# An antibody against the acidic face of a DUF1871 protein

A glutamate sits where a loop runs into a helix on the target, a DUF1871 family protein from Bacillaceae. Around it lie more acidic side chains, some exposed hydrophobic ones and a few lysines.

The target sequence is: MKRLALPIVTKHINQWDPEYLLELGAPDDEYEYEIKQIVKAVLESKDEIEVAEAIQDTFRRAFDREYDYEECHTIAAKIWKELYE

The starting antibody Fv is: VH: EVQLQESGPSLVKPSQTLSLTCSVTGDSVARASWSWIRKFPGNKLEYMGYIRIRGITHYHPSLKSRISITRDTSKNQYYLQLNSVTTEDTATYYCARSNLEYWGQGTSVTVSS VL: DIVLTQSPATLSVTPGDSVSLSCRASQSIDDDLHWYQQKSHESPRLLIKYADELESGIPSRFSGSGSGTDFTLSINSVETEDFGMYFCQQREEQIGTFGGGTKLEIK

Predicted complex (target, then binder):
């Protein structure tokens, strides 16, 4: 399951690029730590709401600012659908 | 080819601040994440911390009260500042890109009276 | 915090021998375990990432295995250039820690 989740989470987090780091030229693995935390959360979560909260919490801790819940939920829904539906 | 080179003093007195510079060529300091790692006598490695794009920093918890990693993107350099050093800070200090595929040569620092 | 214990501390071998180096984590780190080599007067060099993924340019005599808490670096037919220190590192935490190292030396 982790092997399937990792590329799905990576794709959606990197496309989202909420800190514009990849747009600024960072390597494709710039969000690797955040992605690994979200993969763990995806595998433990019961629904996409929990995934959205995990995305929000992971990025808040990493970048020390608040993230819009609705934006995080949009990403979580894409991840959840591709992985579980 | 990415190359990193440490520079700074080889001898620092206890209670002083250790300041090191990493000069980077072949990559932009502004567009990647950069680490400091040290190796103690006895071959023990410690990952001290790193600085990310936009200046966000993450530090080893045991060093958090006295470490600072900064950068100057116009000089393509980044820096280590370690305050209030003791003899236990004697080590070889390495700069590295945070994926740890590229390392500097290392610089030996002794903390002694 | 996650402690990595490497054993043995020193391994004395003759070129041509095959060896295994152990790294044990204090808690599960899945496959987030990476191996480095450091020869005398050189900087560390990444050998293996994610327990078993050989880094580009590293000889195929090196291999890694394990998951969870128990990990192994294997060197098939040690060459004279392989002597030096070997370290494991976990990246399960944001600031990853290193093991205490294994010195591979000539017998």
């Amino acid at each position: 399951m982790k092997r399937l989740a990792l590329p799905i989470v990576t794709k959606h987090i990197n496309q989202w690029d909420p800190e514009y780091l990849l747009e600024l030229g960072a390597p494709d693995d710039e969000y690797e730590y955040e992605i690994k935390q979200i993969v763990k959360a995806v595998l433990e979560s019961k629904d996409e709401i929990e995934v959205a909260e995990a995305i929000q919490d992971t990025f808040r801790r990493a970048f020390d600012r608040e993230y819009d819940y609705e934006e995080c939920h949009t990403i979580a829904a894409k991840i959840w659908k591709e992985l579980y539906e | 080819e990415v190359q990193l080179q440490e520079s700074g003093p080889s001898l620092v007195k206890p209670s002083q601040t250790l300041s090191l510079t990493c000069s980077v060529t072949g990559d932009s300091v502004a567009r990647a994440s950069w680490s400091w790692i040290r190796k103690f006598p006895g071959n023990k490695l410690e990952y001290m911390g790193y600085i990310r794009i936009r200046g966000i920093t993450h530090y080893h918890p045991s060093l958090k009260s006295r470490i600072s990693i900064t950068r100057d993107t116009s000089k393509n350099q980044y820096y280590l500042q370690l305050n209030s050093v003791t003899t236990e800070d004697t080590a070889t200090y390495y700069c590295a890109r945070s994926n740890l595929e590229y390392w500097g040569q290392g610089t030996s620092v002794t903390v002694s009276s | 915090d996650i402690v990595l214990t490497q054993s043995p501390a020193t391994l004395s071998v003759t070129p041509g021998d095959s060896v295994s180096l152990s790294c044990r984590a204090s808690q599960s780190i899945d496959d987030d375990l990476h191996w480095y080599q450091q020869k005398s007067h050189e900087s560390p060099r990444l050998l293996i990432k994610y327990a078993d993924e050989l880094e580009s340019g590293i000889p195929s005599r090196f291999s890694g295995s394990g998951s969870g808490t128990d990990f192994t670096l294997s060197i098939n037919s040690v060459e004279t250039e392989d002597f030096g220190m070997y370290f494991c590192q976990q990246r399960e935490e944001q600031i990853g820690t290193f093991g205490g190292g294994t010195k591979l030396e000539i017998k």

All structures and binding outcomes here are predicted by computation, and none is measured in the laboratory. Antibody residues carry HC or LC for heavy or light chain, and residues without a prefix belong to the target. Numbering is sequential along each chain.

At the start, that glutamate, E30, meets HC S33 and HC R52, and the arginine also pairs with E34. HC R54 pairs with E19, while light-chain carboxylates face K2, K36 and K40. Each mutant is compared with the parent sequence, meaning the best design so far.

## CDR-H2 and the light-chain carboxylates

The first mutant, HC R54K with LC E55L/E92W/Q94E, is favored by the calculation and becomes the parent sequence. HC K54 keeps the salt bridge and backbone hydrogen bond to E19 but leaves L24. LC W92 trades a salt bridge for packing against K40, LC E94 stays on Y33 despite the nearby negative charge of E34, and LC L55 makes no lasting contact. HC R97 also gains contact with P27. No single replacement can take the credit.

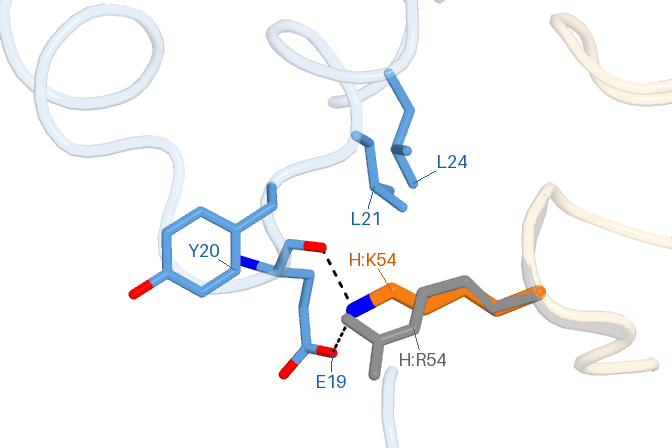
HC R54K beside E19, L21 and L24, with the old side chain gray, the new one orange and target residues blue. Dashes in these pictures mark polar contacts in a single prediction; the text goes by what most predictions agree on, which may be fewer bonds.

HC R52A with LC D32Q/E93D is far less likely to bind, by the model. No reliable complex emerges. Alanine cannot replace the salt bridges from HC R52 to E30 and E34, and glutamine lacks the charge that pairs LC D32 with K36, so either loss could contribute.

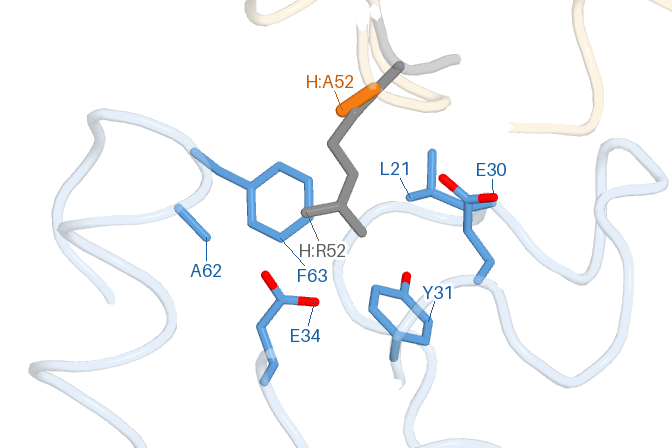
HC R52A laid onto the parent's pose, near E30, E34 and F63.

LC D31E is about level by the score and is not kept. The longer side chain loses the salt bridge to K2, while LC D30 settles against that lysine. This particular bridge from CDR-L1 appears dispensable.

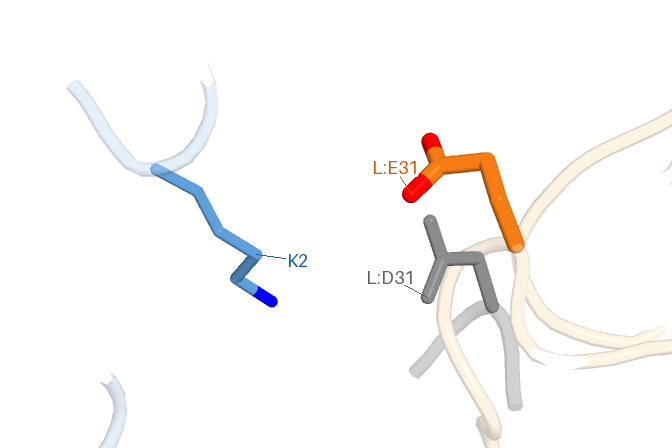
LC D31E beside K2.

The calculation disfavors HC I53V/K54G with LC W92D/E94P. LC D92 gains a salt bridge to K40 and a backbone hydrogen bond with Y33, LC P94 stays on Y33, and HC V53 adds L24 to its neighbors. Glycine, however, gives up E19 and only grazes L21, which may outweigh those gains.

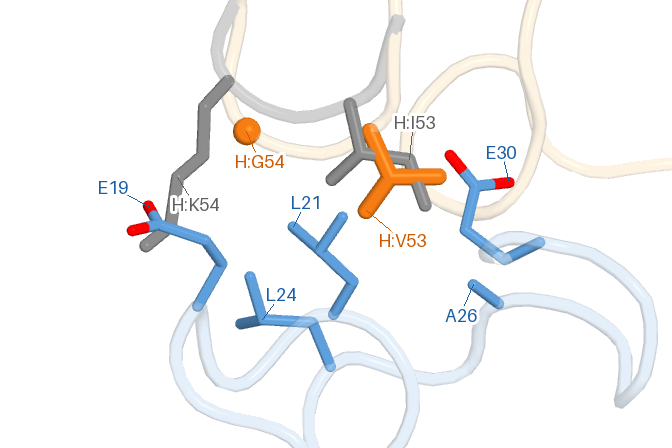
HC I53V/K54G among E19, L21, L24, A26 and E30.

HC A32N/S33N/K54H/H58Y is far inferior by the score. HC N32 rests on P27, and HC N33 and HC Y58 preserve the hydrogen bonds to E30 and the A62 backbone, though packing on A62 goes. HC H54 lies against L21 and F63 without engaging E19, making that lost charge pair a plausible cause.

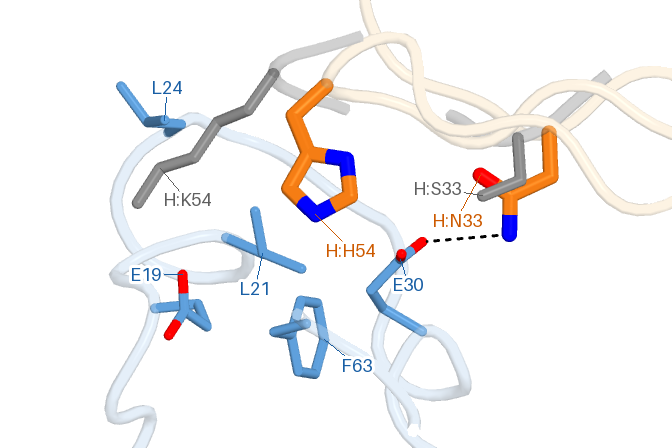
HC S33N/K54H with E19, L21, E30 and F63.

HC R52N/I56T with LC Y50K is strongly disfavored by the calculation, which cannot place the antibody with confidence. Asparagine lacks the reach and charge that HC R52 offers E30 and E34. The side chains that covered F63 and hydrogen-bonded to E32 change too, so the blame cannot be apportioned.

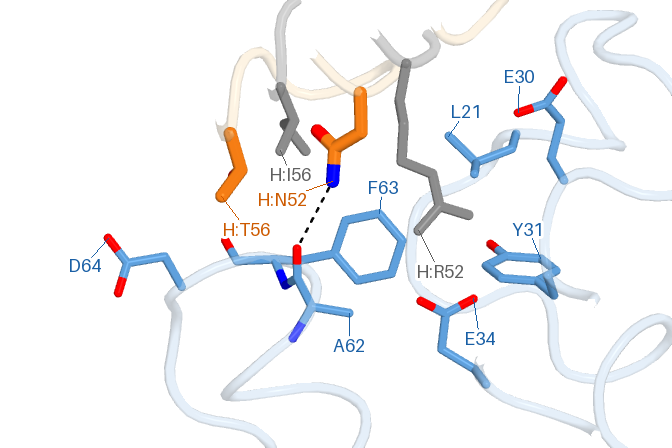
HC R52N/I56T near E30, E34, A62 and F63.

## CDR-H1 and CDR-L3

HC R31W alone makes the antibody less likely to bind, by the model. The arginine lies against G25 in the target's loop, whereas tryptophan moves to L24, and HC R97 loses P27. A positive side chain may suit this acidic surface better than a large ring, even without a salt bridge.

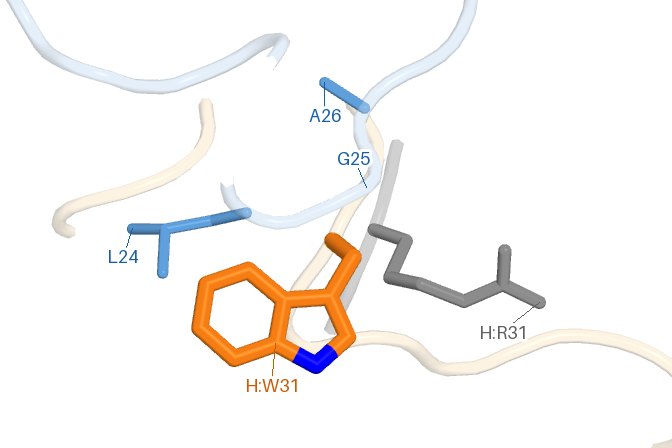
HC R31W beside L24, G25 and A26.

HC A30S/I56N with LC W92D/E93T leaves the score essentially unchanged, and the parent sequence stands. HC N56 adds a hydrogen bond to the A62 backbone while staying on F63, and LC D92 exchanges packing for a salt bridge with K40. HC S30 and LC T93 hardly engage the target. Gains and losses may be cancelling.

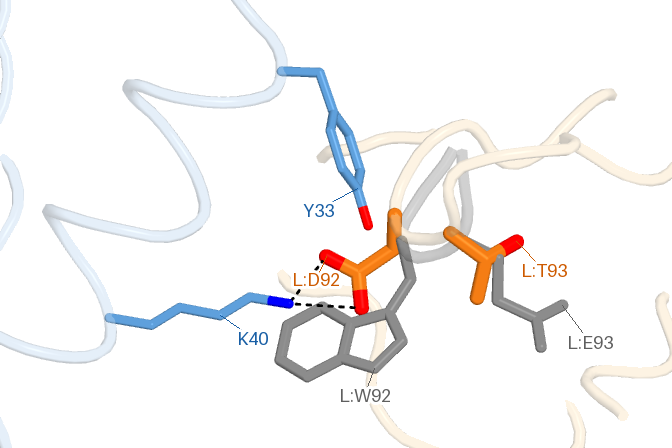
LC W92D/E93T with Y33 and K40.

By the score, HC R31W with LC E93P/E94Y is far inferior. LC Y94 makes new hydrogen bonds to E34 and Q37, and HC W31 covers L24 and G25, but the bonds from HC S33 to E30 and from the LC R91 backbone to K36 disappear. The tryptophan is already unfavorable alone, and the proline or tyrosine may additionally shift CDR-L3.

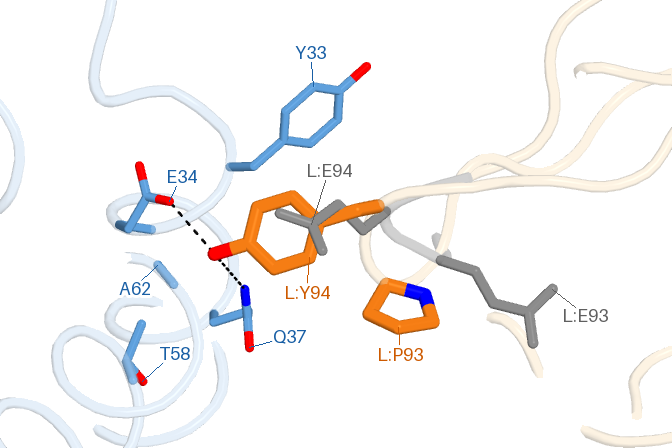
LC E93P/E94Y near Y33, E34, Q37 and A62.

## Around L21, A62 and F63

HC K54N/I56S/E101Y with LC W92D is much less likely to bind, by the model. With no trustworthy arrangement to inspect, the explanation rests on what is removed: the charge facing E19, the hydrophobic bulk on F63 and the ring against K40. HC E101 has no stable contact to lose.

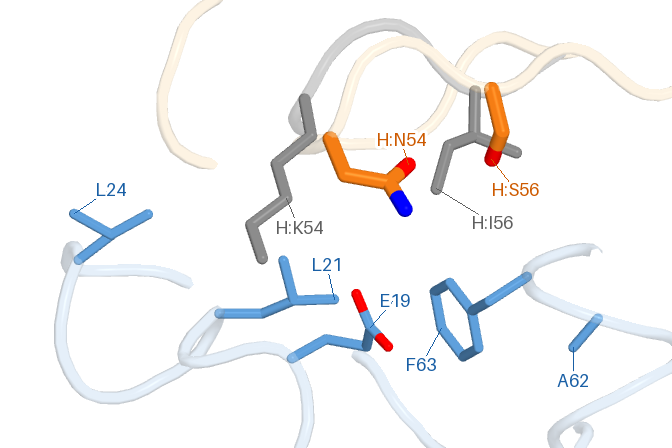
HC K54N/I56S with E19, L21, A62 and F63.

The calculation strongly disfavors HC I53V/H58V with LC R91M. HC V58 loses both the packing on A62 and the hydrogen bond to its backbone, and the smaller HC V53 lets go of A26. LC M91 keeps the main-chain bond to K36 but removes a positive charge. Shortening the CDR-H2 side chains plausibly loosens the fit.

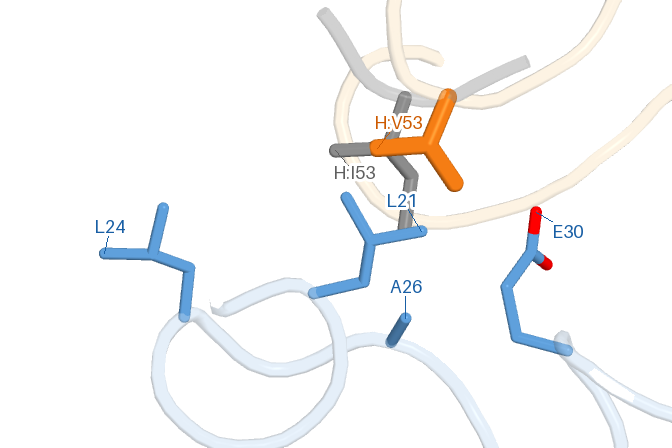
HC I53V among L21, L24, A26 and E30.

HC I56V/R97H with LC R91W/E94F also proves far inferior by the score. HC V56 still touches F63, and HC H97 leaves P27. Both new light-chain rings lie against Y33, with LC F94 reaching R61 and A62 as well. These contacts do not explain so large a drop.

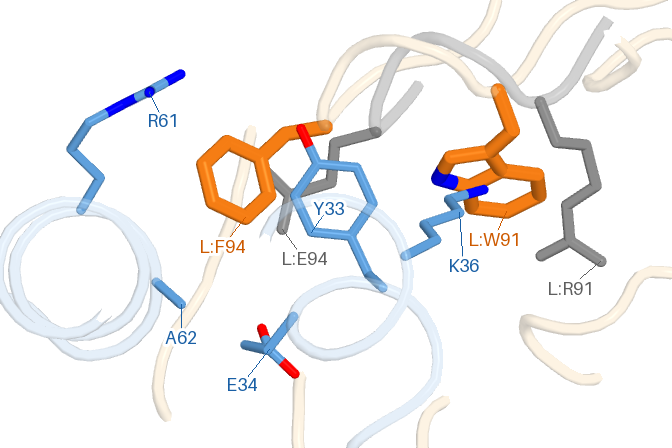
LC R91W/E94F with Y33, K36, R61 and A62.

HC R31Y/I56W with LC Y50E/E93F is disfavored by the calculation. HC Y31 shifts from G25 to L24, HC W56 remains on F63, and LC F93 reaches K40. LC E50 gains a salt bridge to K2 but puts a negative charge beside E32, where tyrosine offered a hydrogen bond. That repulsion may contribute, as may a new one between LC R91 and K36.

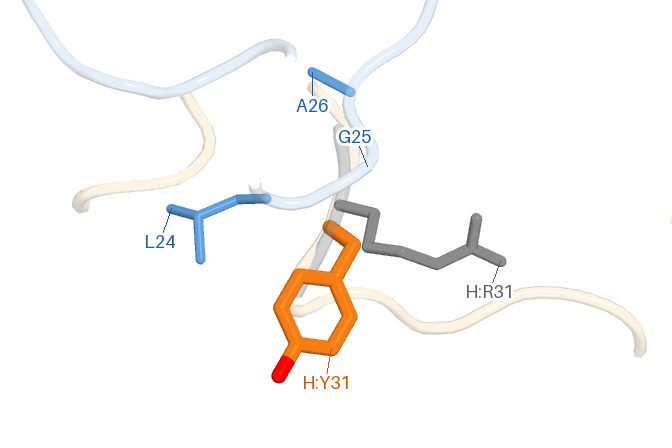
HC R31Y beside L24, G25 and A26.

HC I56N by itself is more likely to bind, by the model, and joins the parent sequence. Hydrophobic contact with F63 gives way to a hydrogen bond to the A62 backbone. HC K54 and LC D30 add packing against E19 and K2 respectively, though HC R97 loses P27. An amide seems well suited to this accessible main chain, and its companions in the earlier mutant probably masked the benefit.

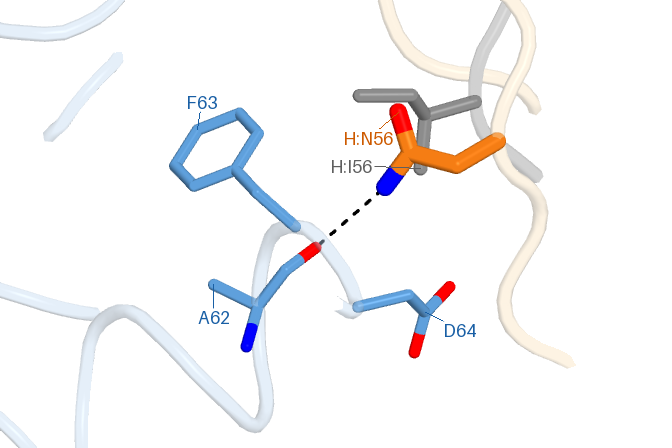
HC I56N beside A62, F63 and D64.

## The charge pairs at E19, E30 and K2

HC K54Y with LC D30K/Y50A is far inferior by the score and yields no dependable complex. Tyrosine cannot form the salt bridge to E19, LC K30 would face the like-charged K2, and alanine removes the ring that meets E32 and K36. Any of these could be costly.

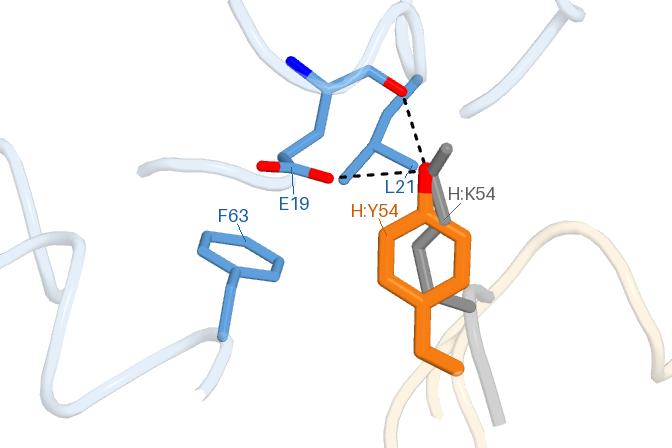
HC K54Y near E19, L21 and F63.

For HC A30M/K54L with LC D32Q, binding is much less likely by the model, and the placement is again uncertain. Leucine could suit L21 but offers E19 no charge, while glutamine forfeits the salt bridge to K36. Those losses are likelier causes than replacing HC A30, which has no persistent target contact.

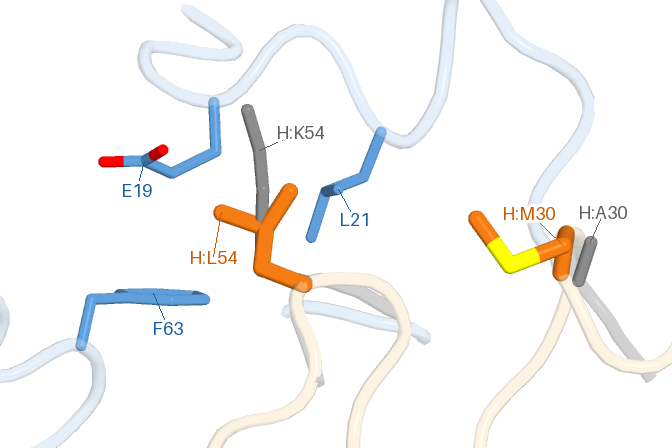
HC A30M/K54L with E19, L21 and F63.

The calculation favors HC K54R/S98A/E101L, and all three replacements enter the parent sequence. The restored arginine holds E19 and L21 much as lysine does, and neither CDR-H3 position steadily touches the target before or after. The contacts leave the gain unexplained.

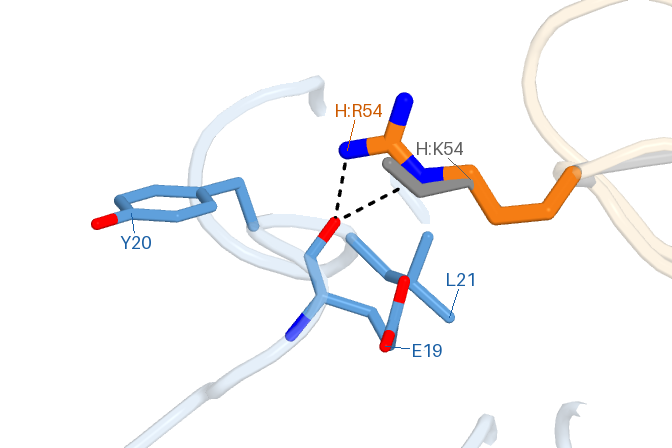
HC K54R beside E19, Y20 and L21.

HC R52V with LC D30W/W92Q comes out far inferior by the score. Valine retains F63 but abandons E30 and E34, suggesting that hydrophobic contact alone is insufficient there. The light chain changes too: LC W30 leaves K2 for K40 and L43, and LC Q92 only brushes the helix bearing K40.

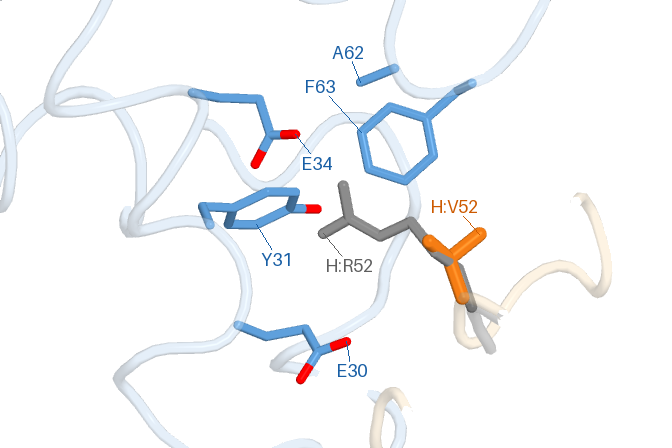
HC R52V near E30, E34 and F63.

## The interface as a whole

The best design overall is the mutant that adds HC K54R/S98A/E101L, and by the model it is far more likely to bind than the start. Its net replacements are HC I56N/S98A/E101L and LC E55L/E92W/Q94E. Its confidently predicted interface also has HC A32 against P27 and HC N99 hydrogen-bonded to D29.

Its sequence is: VH: EVQLQESGPSLVKPSQTLSLTCSVTGDSVARASWSWIRKFPGNKLEYMGYIRIRGNTHYHPSLKSRISITRDTSKNQYYLQLNSVTTEDTATYYCARANLLYWGQGTSVTVSS VL: DIVLTQSPATLSVTPGDSVSLSCRASQSIDDDLHWYQQKSHESPRLLIKYADELLSGIPSRFSGSGSGTDFTLSINSVETEDFGMYFCQQRWEEIGTFGGGTKLEIK

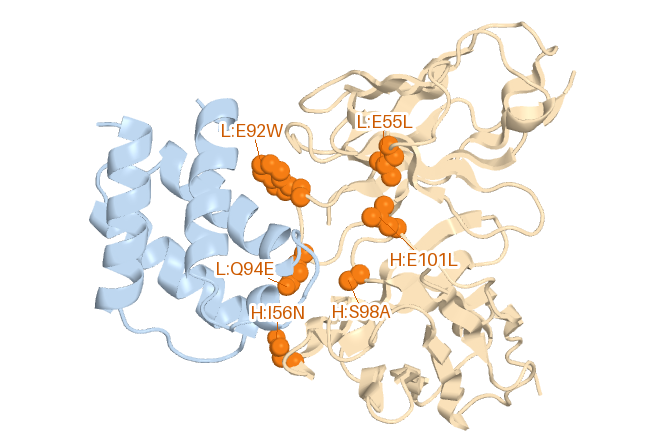
The whole final complex, with the target pale blue, the antibody pale orange and side chains that differ from the start as orange spheres.

The predictions favor long, positive side chains in CDR-H2: HC R52 for E30 and E34, and arginine or lysine at HC 54 for E19. Every mutant lacking either charge fares worse, although each carries other replacements too. Between them, HC I53 supplies hydrophobic bulk for L21 and A26. Polar side chains complete this patch, with HC S33 bonding to E30, and HC N56 and HC H58 to the A62 backbone. The asparagine is the only improvement isolated as a single replacement.

On the light chain, the favored pattern is carboxylates at LC 30 and LC 32 for K2 and K36, tyrosine at LC 50 for E32, and LC R91, LC W92 and LC E94 along the helix from Y33 to K40. LC 31 accepts either acidic residue. The predictions argue against tryptophan at HC 31 and, less directly, against neutralizing the CDR-H2 charges, placing an acid beside E32, or putting aromatic rings at LC 91 and LC 94, even where those rings add contacts.